Designing an antibody Fv against the copper resistance protein CopZ

The binder covers a patch of Enterococcus CopZ made up of a cysteine-bearing loop, the helix that follows it, a neighbouring strand and the loops on either side. The structures and binding effects described here are all computed, and none has been measured.

Target: MEKTVEMAGLSCEGCAANVRERFEAVAGVQSVSIDLSRKTATVTSDQVVDKAALDQALADTKYKIVNELA

Starting design: VH: QVQLQESGPGLVKPSETLSLTCTVSGYSIEDIAELGWIRQPPGKGLEWIGSIVDDGFTLYNPSLKTRVTISVDTSKNQFSLKLSSVTAADTAVYYCARSYDGEFADEEEDIHGFDIWGQGTMVTVSS VL: QSALTQPPSASGSPGQSVTISCTGTSSNIGGYSFVSWYQQHPGKAPKLMIYEDSKRPSGVPDRFSGSKSGNTASLTVSGLQAEDEADYYCSSWDRNYGGVFGGGTKLTVL

Predicted structure:
Amino acid sequence: MEKTVEMAGLSCEGCAANVRERFEAVAGVQSVSIDLSRKTATVTSDQVVDKAALDQALADTKYKIVNELA
Amino acid sequence: QVQLQESGPGLVKPSETLSLTCTVSGYSIEDIAELGWIRQPPGKGLEWIGSIVDDGFTLYNPSLKTRVTISVDTSKNQFSLKLSSVTAADTAVYYCARSYDGEFADEEEDIHGFDIWGQGTMVTVSS
Amino acid sequence: QSALTQPPSASGSPGQSVTISCTGTSSNIGGYSFVSWYQQHPGKAPKLMIYEDSKRPSGVPDRFSGSKSGNTASLTVSGLQAEDEADYYCSSWDRNYGGVFGGGTKLTVL
Repeated sequence: MEKTVEMAGLSCEGCAANVRERFEAVAGVQSVSIDLSRKTATVTSDQVVDKAALDQALADTKYKIVNELA
Repeated sequence: QVQLQESGPGLVKPSETLSLTCTVSGYSIEDIAELGWIRQPPGKGLEWIGSIVDDGFTLYNPSLKTRVTISVDTSKNQFSLKLSSVTAADTAVYYCARSYDGEFADEEEDIHGFDIWGQGTMVTVSS
Repeated sequence: QSALTQPPSASGSPGQSVTISCTGTSSNIGGYSFVSWYQQHPGKAPKLMIYEDSKRPSGVPDRFSGSKSGNTASLTVSGLQAEDEADYYCSSWDRNYGGVFGGGTKLTVL
């Protein structure tokens, strides 16, 4: 399964690495790909991963999910 | 105008800790995208040591990770590097550098690269 | 061993164009990571010439251009001038190693 989200706050390569690490710690997530030019994260998982779980992984950070893309 | 300046001892004995400070002026490090340390051994290429981003999240070159600490002192607008257990292989010019966050400079566009560097400071590891 | 491969040297005559390659892998250049290019004159700090694969910071002349295709990025310097003689480094983010630099290319203007 793949979910792509549009992000705010992705302002650097280190920022992208931070988000990737946080999303990779979410249950069921197998991999995360960050596209800094599009400001998107693509989450590959073996189970449904909803926005609320990804939002929780970003709690205490400046990073926000602003849209879910199909 | 934003400026970065490295400071610290130029000579460190083997097995001791290399300690450097980068002083940032004209820019608040609380509004950072990324602040990094990069080194260059004499006559050789650039090597990223590590970075600190926004909320204090640190990223380290895996080859150095066990020996590196990067930290921020927001009250002094400084960030620092500690590299423990140094050897002659750690002799290099050390640079601090920043990646621009356009969000805090009222700009639409970030610069995803180190756009401002300090002048560099030579650190020699020798008995 | 640098994670990004550059030719160790390149040369051209004044007014000509030179292209410097930077080859990585799917874990860096080929994996959506941006490529940056830095110019370094002897005894000086690096200067950012290209970011986000092809963008120029303010003050960098448009004769410096960058591109990326697959695992390879390129820096092209057109209208070569004597002051372009310097070392050039590419940089990207590697999924496993973090920030990585190429080994550098010494550009000589003949």

Numbering runs sequentially along each chain, without an antibody scheme. Binder residues are marked VH or VL, and unmarked residues belong to CopZ. At the start, the VH loops reach S11, C12, G14 and K62, while the VL loops lie against E13, D35, L36 and S37. Each trial alters the baseline, the best design so far, and is judged against it.

1. Should VH D101S/H112Y be considered a gain-of-binding variant? Yes, it is predicted to gain binding. VH H112 touched S11 and hydrogen-bonded to its backbone. The longer tyrosine in this CDR-H3 position rests against S11, C12 and L36 and hydrogen-bonds to K39 and the L10 backbone. Nearby, VH D101S gives up a salt bridge with K62. The tyrosine's wider reach plausibly outweighs that loss, though the substitutions are not tested apart. Both enter the baseline.

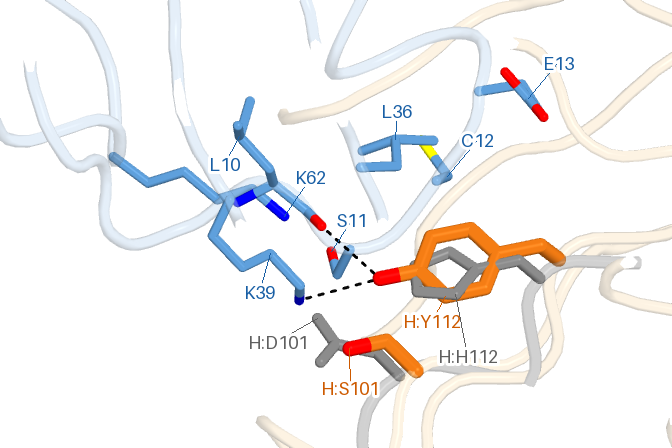
VH D101S/H112Y beside S11, L36, K39 and K62, with old side chains in gray, new ones in orange and target residues in blue. These views use one predicted model apiece and draw its polar contacts as dashes; a bond that most other predictions lack is treated as absent in the text.

2. What would you expect VH Y112D to do to the strength of binding, if anything? Probably weaken it greatly. The variant has no reliably modelled pose, so its contacts cannot be read. A short, charged aspartate is presumably a poor replacement for a ring spanning C12 and L36. The tyrosine stays.

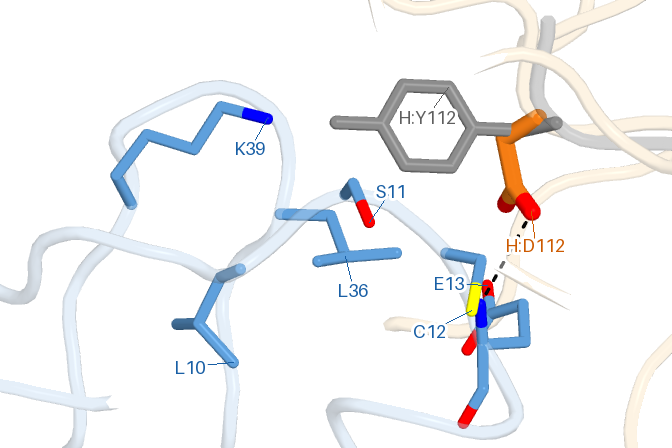
VH Y112D with L10, S11, C12, L36 and K39.

3. Does VL F34Y/R95S make this a better or a worse binder? A worse one, by prediction. In CDR-L1, the tyrosine keeps phenylalanine's contacts with E13, L36 and S37 and adds hydrogen bonds to the backbone of the latter pair. In CDR-L3, VL R95 bonded to R20 through its own backbone, whereas serine only grazes it. That loss may be responsible, or the new hydroxyl may not repay the cost of shedding water. Neither is kept.

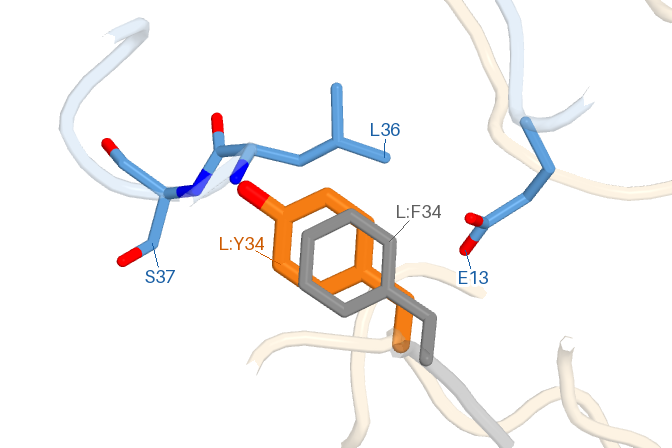
VL F34Y with E13, L36 and S37.

4. What would you expect if VH E103Y and VL R95Y were applied together? Expect stronger binding, probably. VH E103, in CDR-H3, only skimmed G9, S11 and K62, while tyrosine settles against K62. VL Y95 retains the backbone bond to R20 and now lies against that residue too. Aromatic rings suit the long side chains of lysine and arginine, and a positive charge near R20 is removed, so either substitution could help. Both are carried forward.

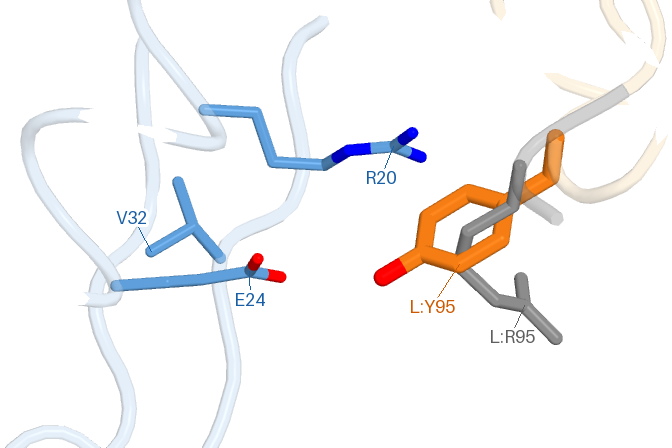
VL R95Y with R20, E24 and V32.

5. Would VH L59N be a gain or a loss for binding? A predicted gain. The leucine in CDR-H2 sat against G14 and A17 on the helix. Asparagine hardly reaches them, and a hydrogen bond from VH S101 to S11 disappears. The contacts do not explain this improvement. VH N59 joins the baseline.

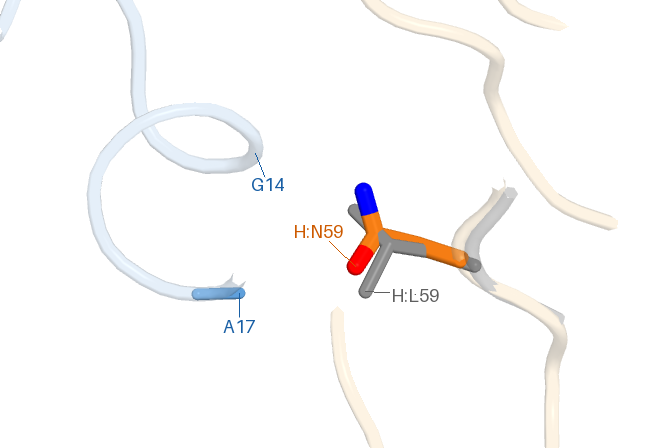
VH L59N with G14 and A17.

6. Is the binder worse than the baseline after VH D54P/N59T? Yes, it is predicted to bind worse. VH D54, in CDR-H2, formed a salt bridge with K62, while proline makes no lasting contact. The threonine only brushes A17, and VL W93 loses its hold on G14 and A17. Despite new contacts with A8 and T61 elsewhere, losing the charge pair and stiffening the loop could account for the decline. The baseline stands.

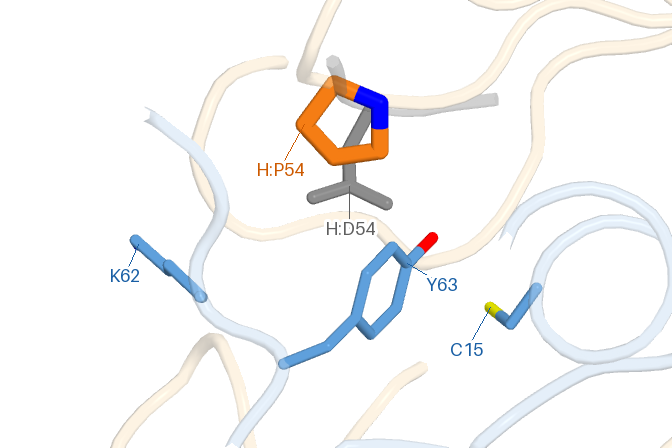
VH D54P with C15, K62 and Y63.

7. Does VH N59Y with VL Y95F count as a gain-of-binding variant? No, it loses binding in the prediction. VH Y59 covers G14 and A17 and bonds to the G14 backbone, but VL W93 loses contact with G14. VL F95 still meets R20, yet lacks the hydroxyl with which the baseline's tyrosine bonds to E24. Crowding at the helix or the missing bond could be the cause. Both are dropped.

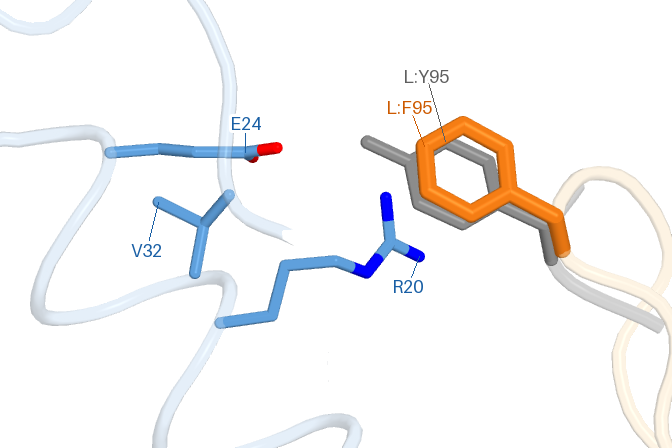
VL Y95F with R20, E24 and V32.

8. How would you expect VH Y112H with VL Y32W to affect binding? It probably weakens it sharply. Histidine still touches S11 and L36 but gives up C12 and the bonds to L10 and K39. In CDR-L1, tryptophan stays against I34 and D35 and bonds to S33, but the main-chain hydrogen bond between VL Y32 and L36 is gone. Both sites lose polar anchors, so the blame cannot be divided. Both tyrosines remain.

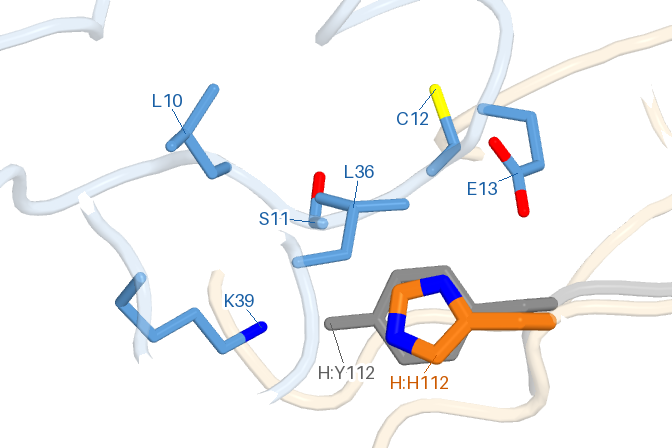
VH Y112H with L10, S11, C12, L36 and K39.

9. Would you judge VH D110G/Y112V a better or a worse binder? A worse binder, as modelled. Glycine gives up the contact VH D110 made with S11. Valine touches C12 and E13 but has neither the length nor the hydroxyl to bond to L10 and K39. VH Y103 also leaves G9 and K62, suggesting that CDR-H3 loosens more widely. The baseline is unchanged.

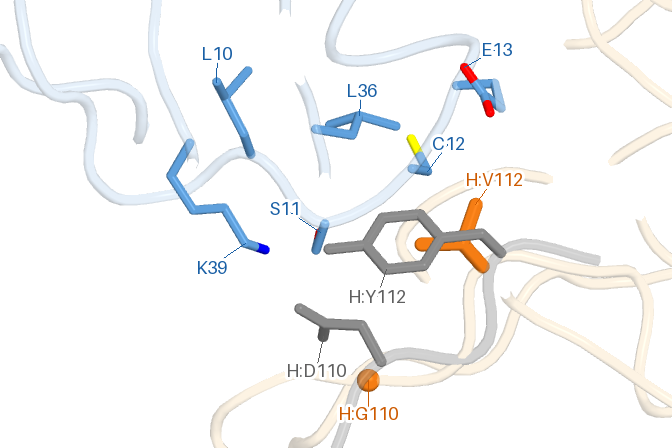
VH D110G/Y112V with S11, C12, E13 and K39.

10. What would you expect from testing VL S33H/F34W against the target? Expect weaker binding, likely. VL S33 hardly met E13, whereas histidine leans on it and forms a hydrogen bond. Tryptophan preserves phenylalanine's contacts with E13, L36 and S37. Nothing in these contacts accounts for the decline, although the added bulk may strain CDR-L1. Neither is adopted.

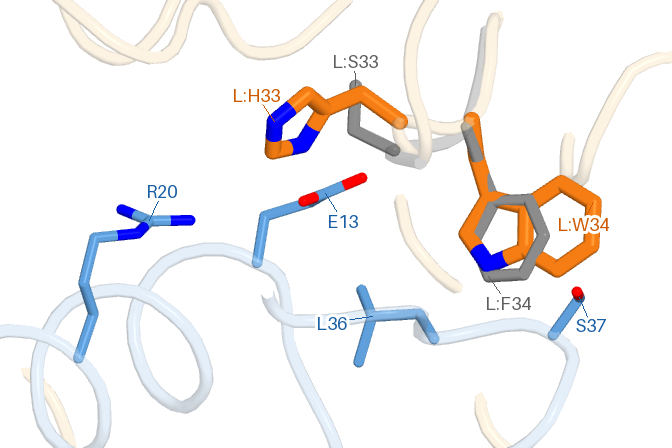
VL S33H/F34W with E13, L36 and S37.

11. Would VH Y112D with VL Y32L be a gain or a loss? A large predicted loss. The aspartate touches C12 and bonds to the E13 backbone, but it brings a negative charge close to that glutamate and forfeits the tyrosine's links to L10, L36 and K39. Leucine keeps D35 while losing I34 and the main-chain bond to L36. The aspartate was very damaging alone in trial 2, so the leucine's share is unclear. Both are discarded.

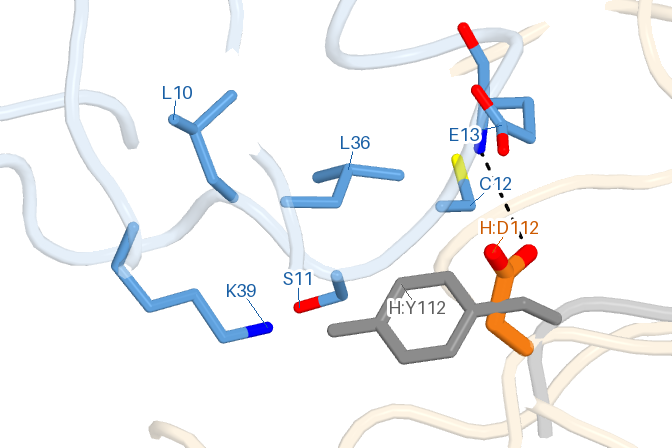
VH Y112D with C12, E13, L36 and K39.

12. Does VH Y112W with VL S33G leave the binder worse than the baseline? Yes, it is computed to bind far worse. Tryptophan spreads over L10 through E13 and L36, yet makes neither the L10 nor the K39 hydrogen bond. Glycine, like serine, only grazes E13, though it may make CDR-L1 more flexible. The likeliest reading is that a large ring cannot stand in for tyrosine's hydrogen bonding. The baseline holds.

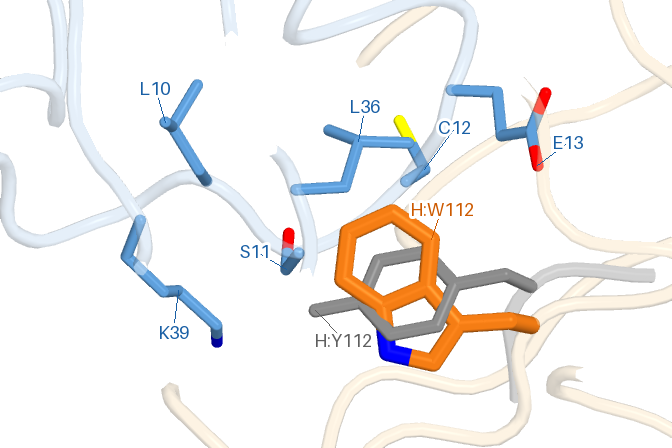
VH Y112W with L10, S11, C12, E13, L36 and K39.

13. Should VL F34Y/Y95N be considered a gain-of-binding variant? No, it is predicted to lose binding. VL Y34 keeps the existing contacts and adds a bond to the S37 backbone. Asparagine scarcely reaches R20, losing the ring contact and the bonds to R20 and E24. As in trial 3, VL F34Y comes with a weakened hold on R20, so its own effect is unresolved. Neither is retained.

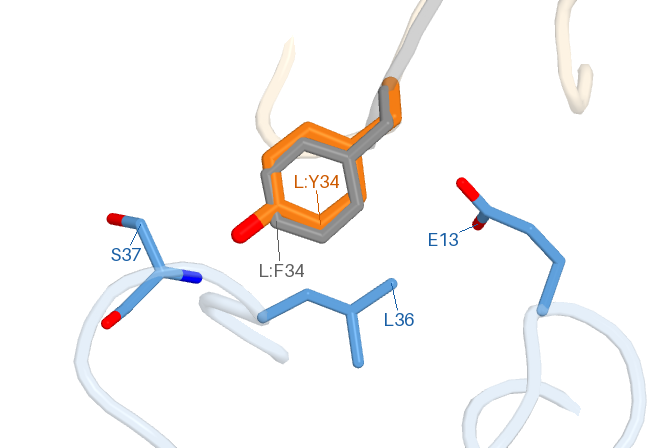
VL F34Y with E13, L36 and S37.

14. What should VL Y32H/F34E do to binding strength? Probably reduce it severely. Histidine only skims S33 and I34, losing the tyrosine's hold on D35 and L36. Glutamate bonds to the S37 backbone but replaces the ring against L36 with a negative charge near E13 and D35, where repulsion is likely. VH Y112 also shifts its backbone partner from L10 to L36. The baseline stays.

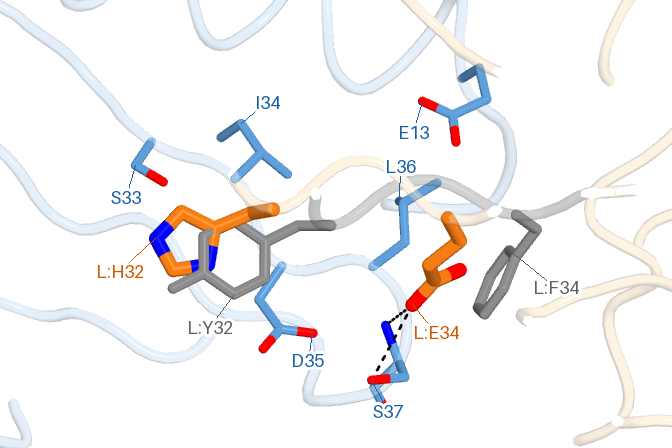
VL Y32H/F34E with E13, I34, D35, L36 and S37.

15. Does VL F34H yield a better or a worse binder? A much worse one, the prediction says. Histidine makes only glancing contact with E13, L36 and S37, and the backbone bond to E13 is lost. VH Y112 again trades L10 for L36. This lone substitution suggests that a smaller, more polar ring cannot seat CDR-L1 as phenylalanine does. It is not kept.

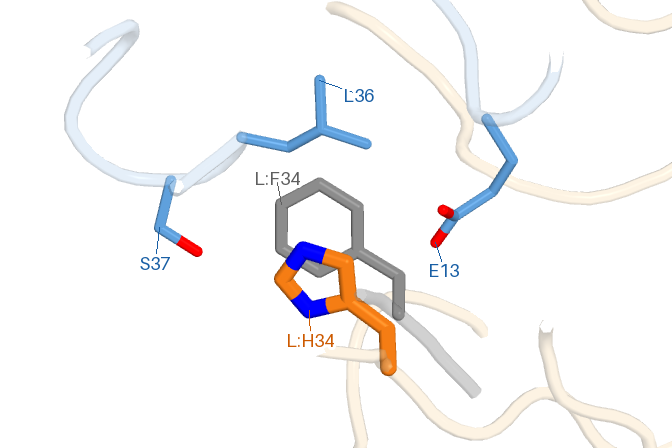
VL F34H with E13, L36 and S37.

The best design overall comes from trial 5. It carries VH L59N/D101S/E103Y/H112Y and VL R95Y, has a confidently modelled interface, and is predicted to bind far better than the start.

Final design: VH: QVQLQESGPGLVKPSETLSLTCTVSGYSIEDIAELGWIRQPPGKGLEWIGSIVDDGFTNYNPSLKTRVTISVDTSKNQFSLKLSSVTAADTAVYYCARSYSGYFADEEEDIYGFDIWGQGTMVTVSS VL: QSALTQPPSASGSPGQSVTISCTGTSSNIGGYSFVSWYQQHPGKAPKLMIYEDSKRPSGVPDRFSGSKSGNTASLTVSGLQAEDEADYYCSSWDYNYGGVFGGGTKLTVL

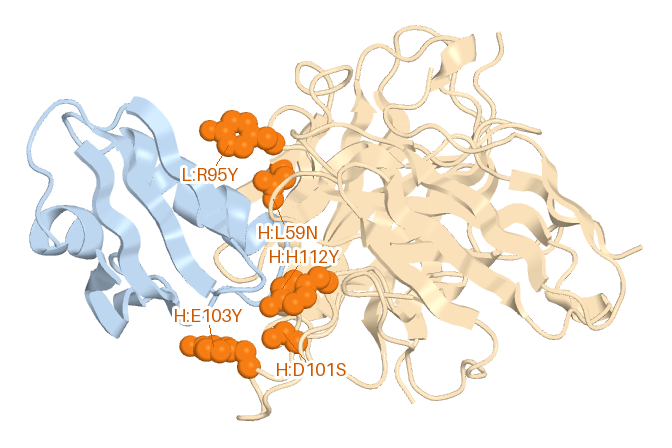
The final complex, with CopZ in pale blue, the binder in pale orange and side chains that differ from the start as orange spheres.

What does CopZ want from a binder? The predictions favor aromatic side chains around its cysteine-bearing loop. The clearest cases are tyrosine at VH 112, which covers S11, C12 and L36 while bonding to L10 and K39, and phenylalanine at VL 34, against L36 and S37. Substitutions made in pairs give less certain support for tyrosines at VL 32 along I34 and D35, at VL 95 by R20 and E24, and at VH 103 against K62, and for aspartate at VH 54 opposite K62.

On the helix, the final model rests on VL W93 and VH F57, with VH D55 pairing with R22 and VH E34 bonding to the G14 backbone, though none of these was varied. Asparagine is favored over leucine at VH 59, for reasons that remain unclear. The predictions argue against acidic side chains near E13 and D35, against small replacements for the interface rings, and against assuming that more bulk or another hydrogen bond will improve a design.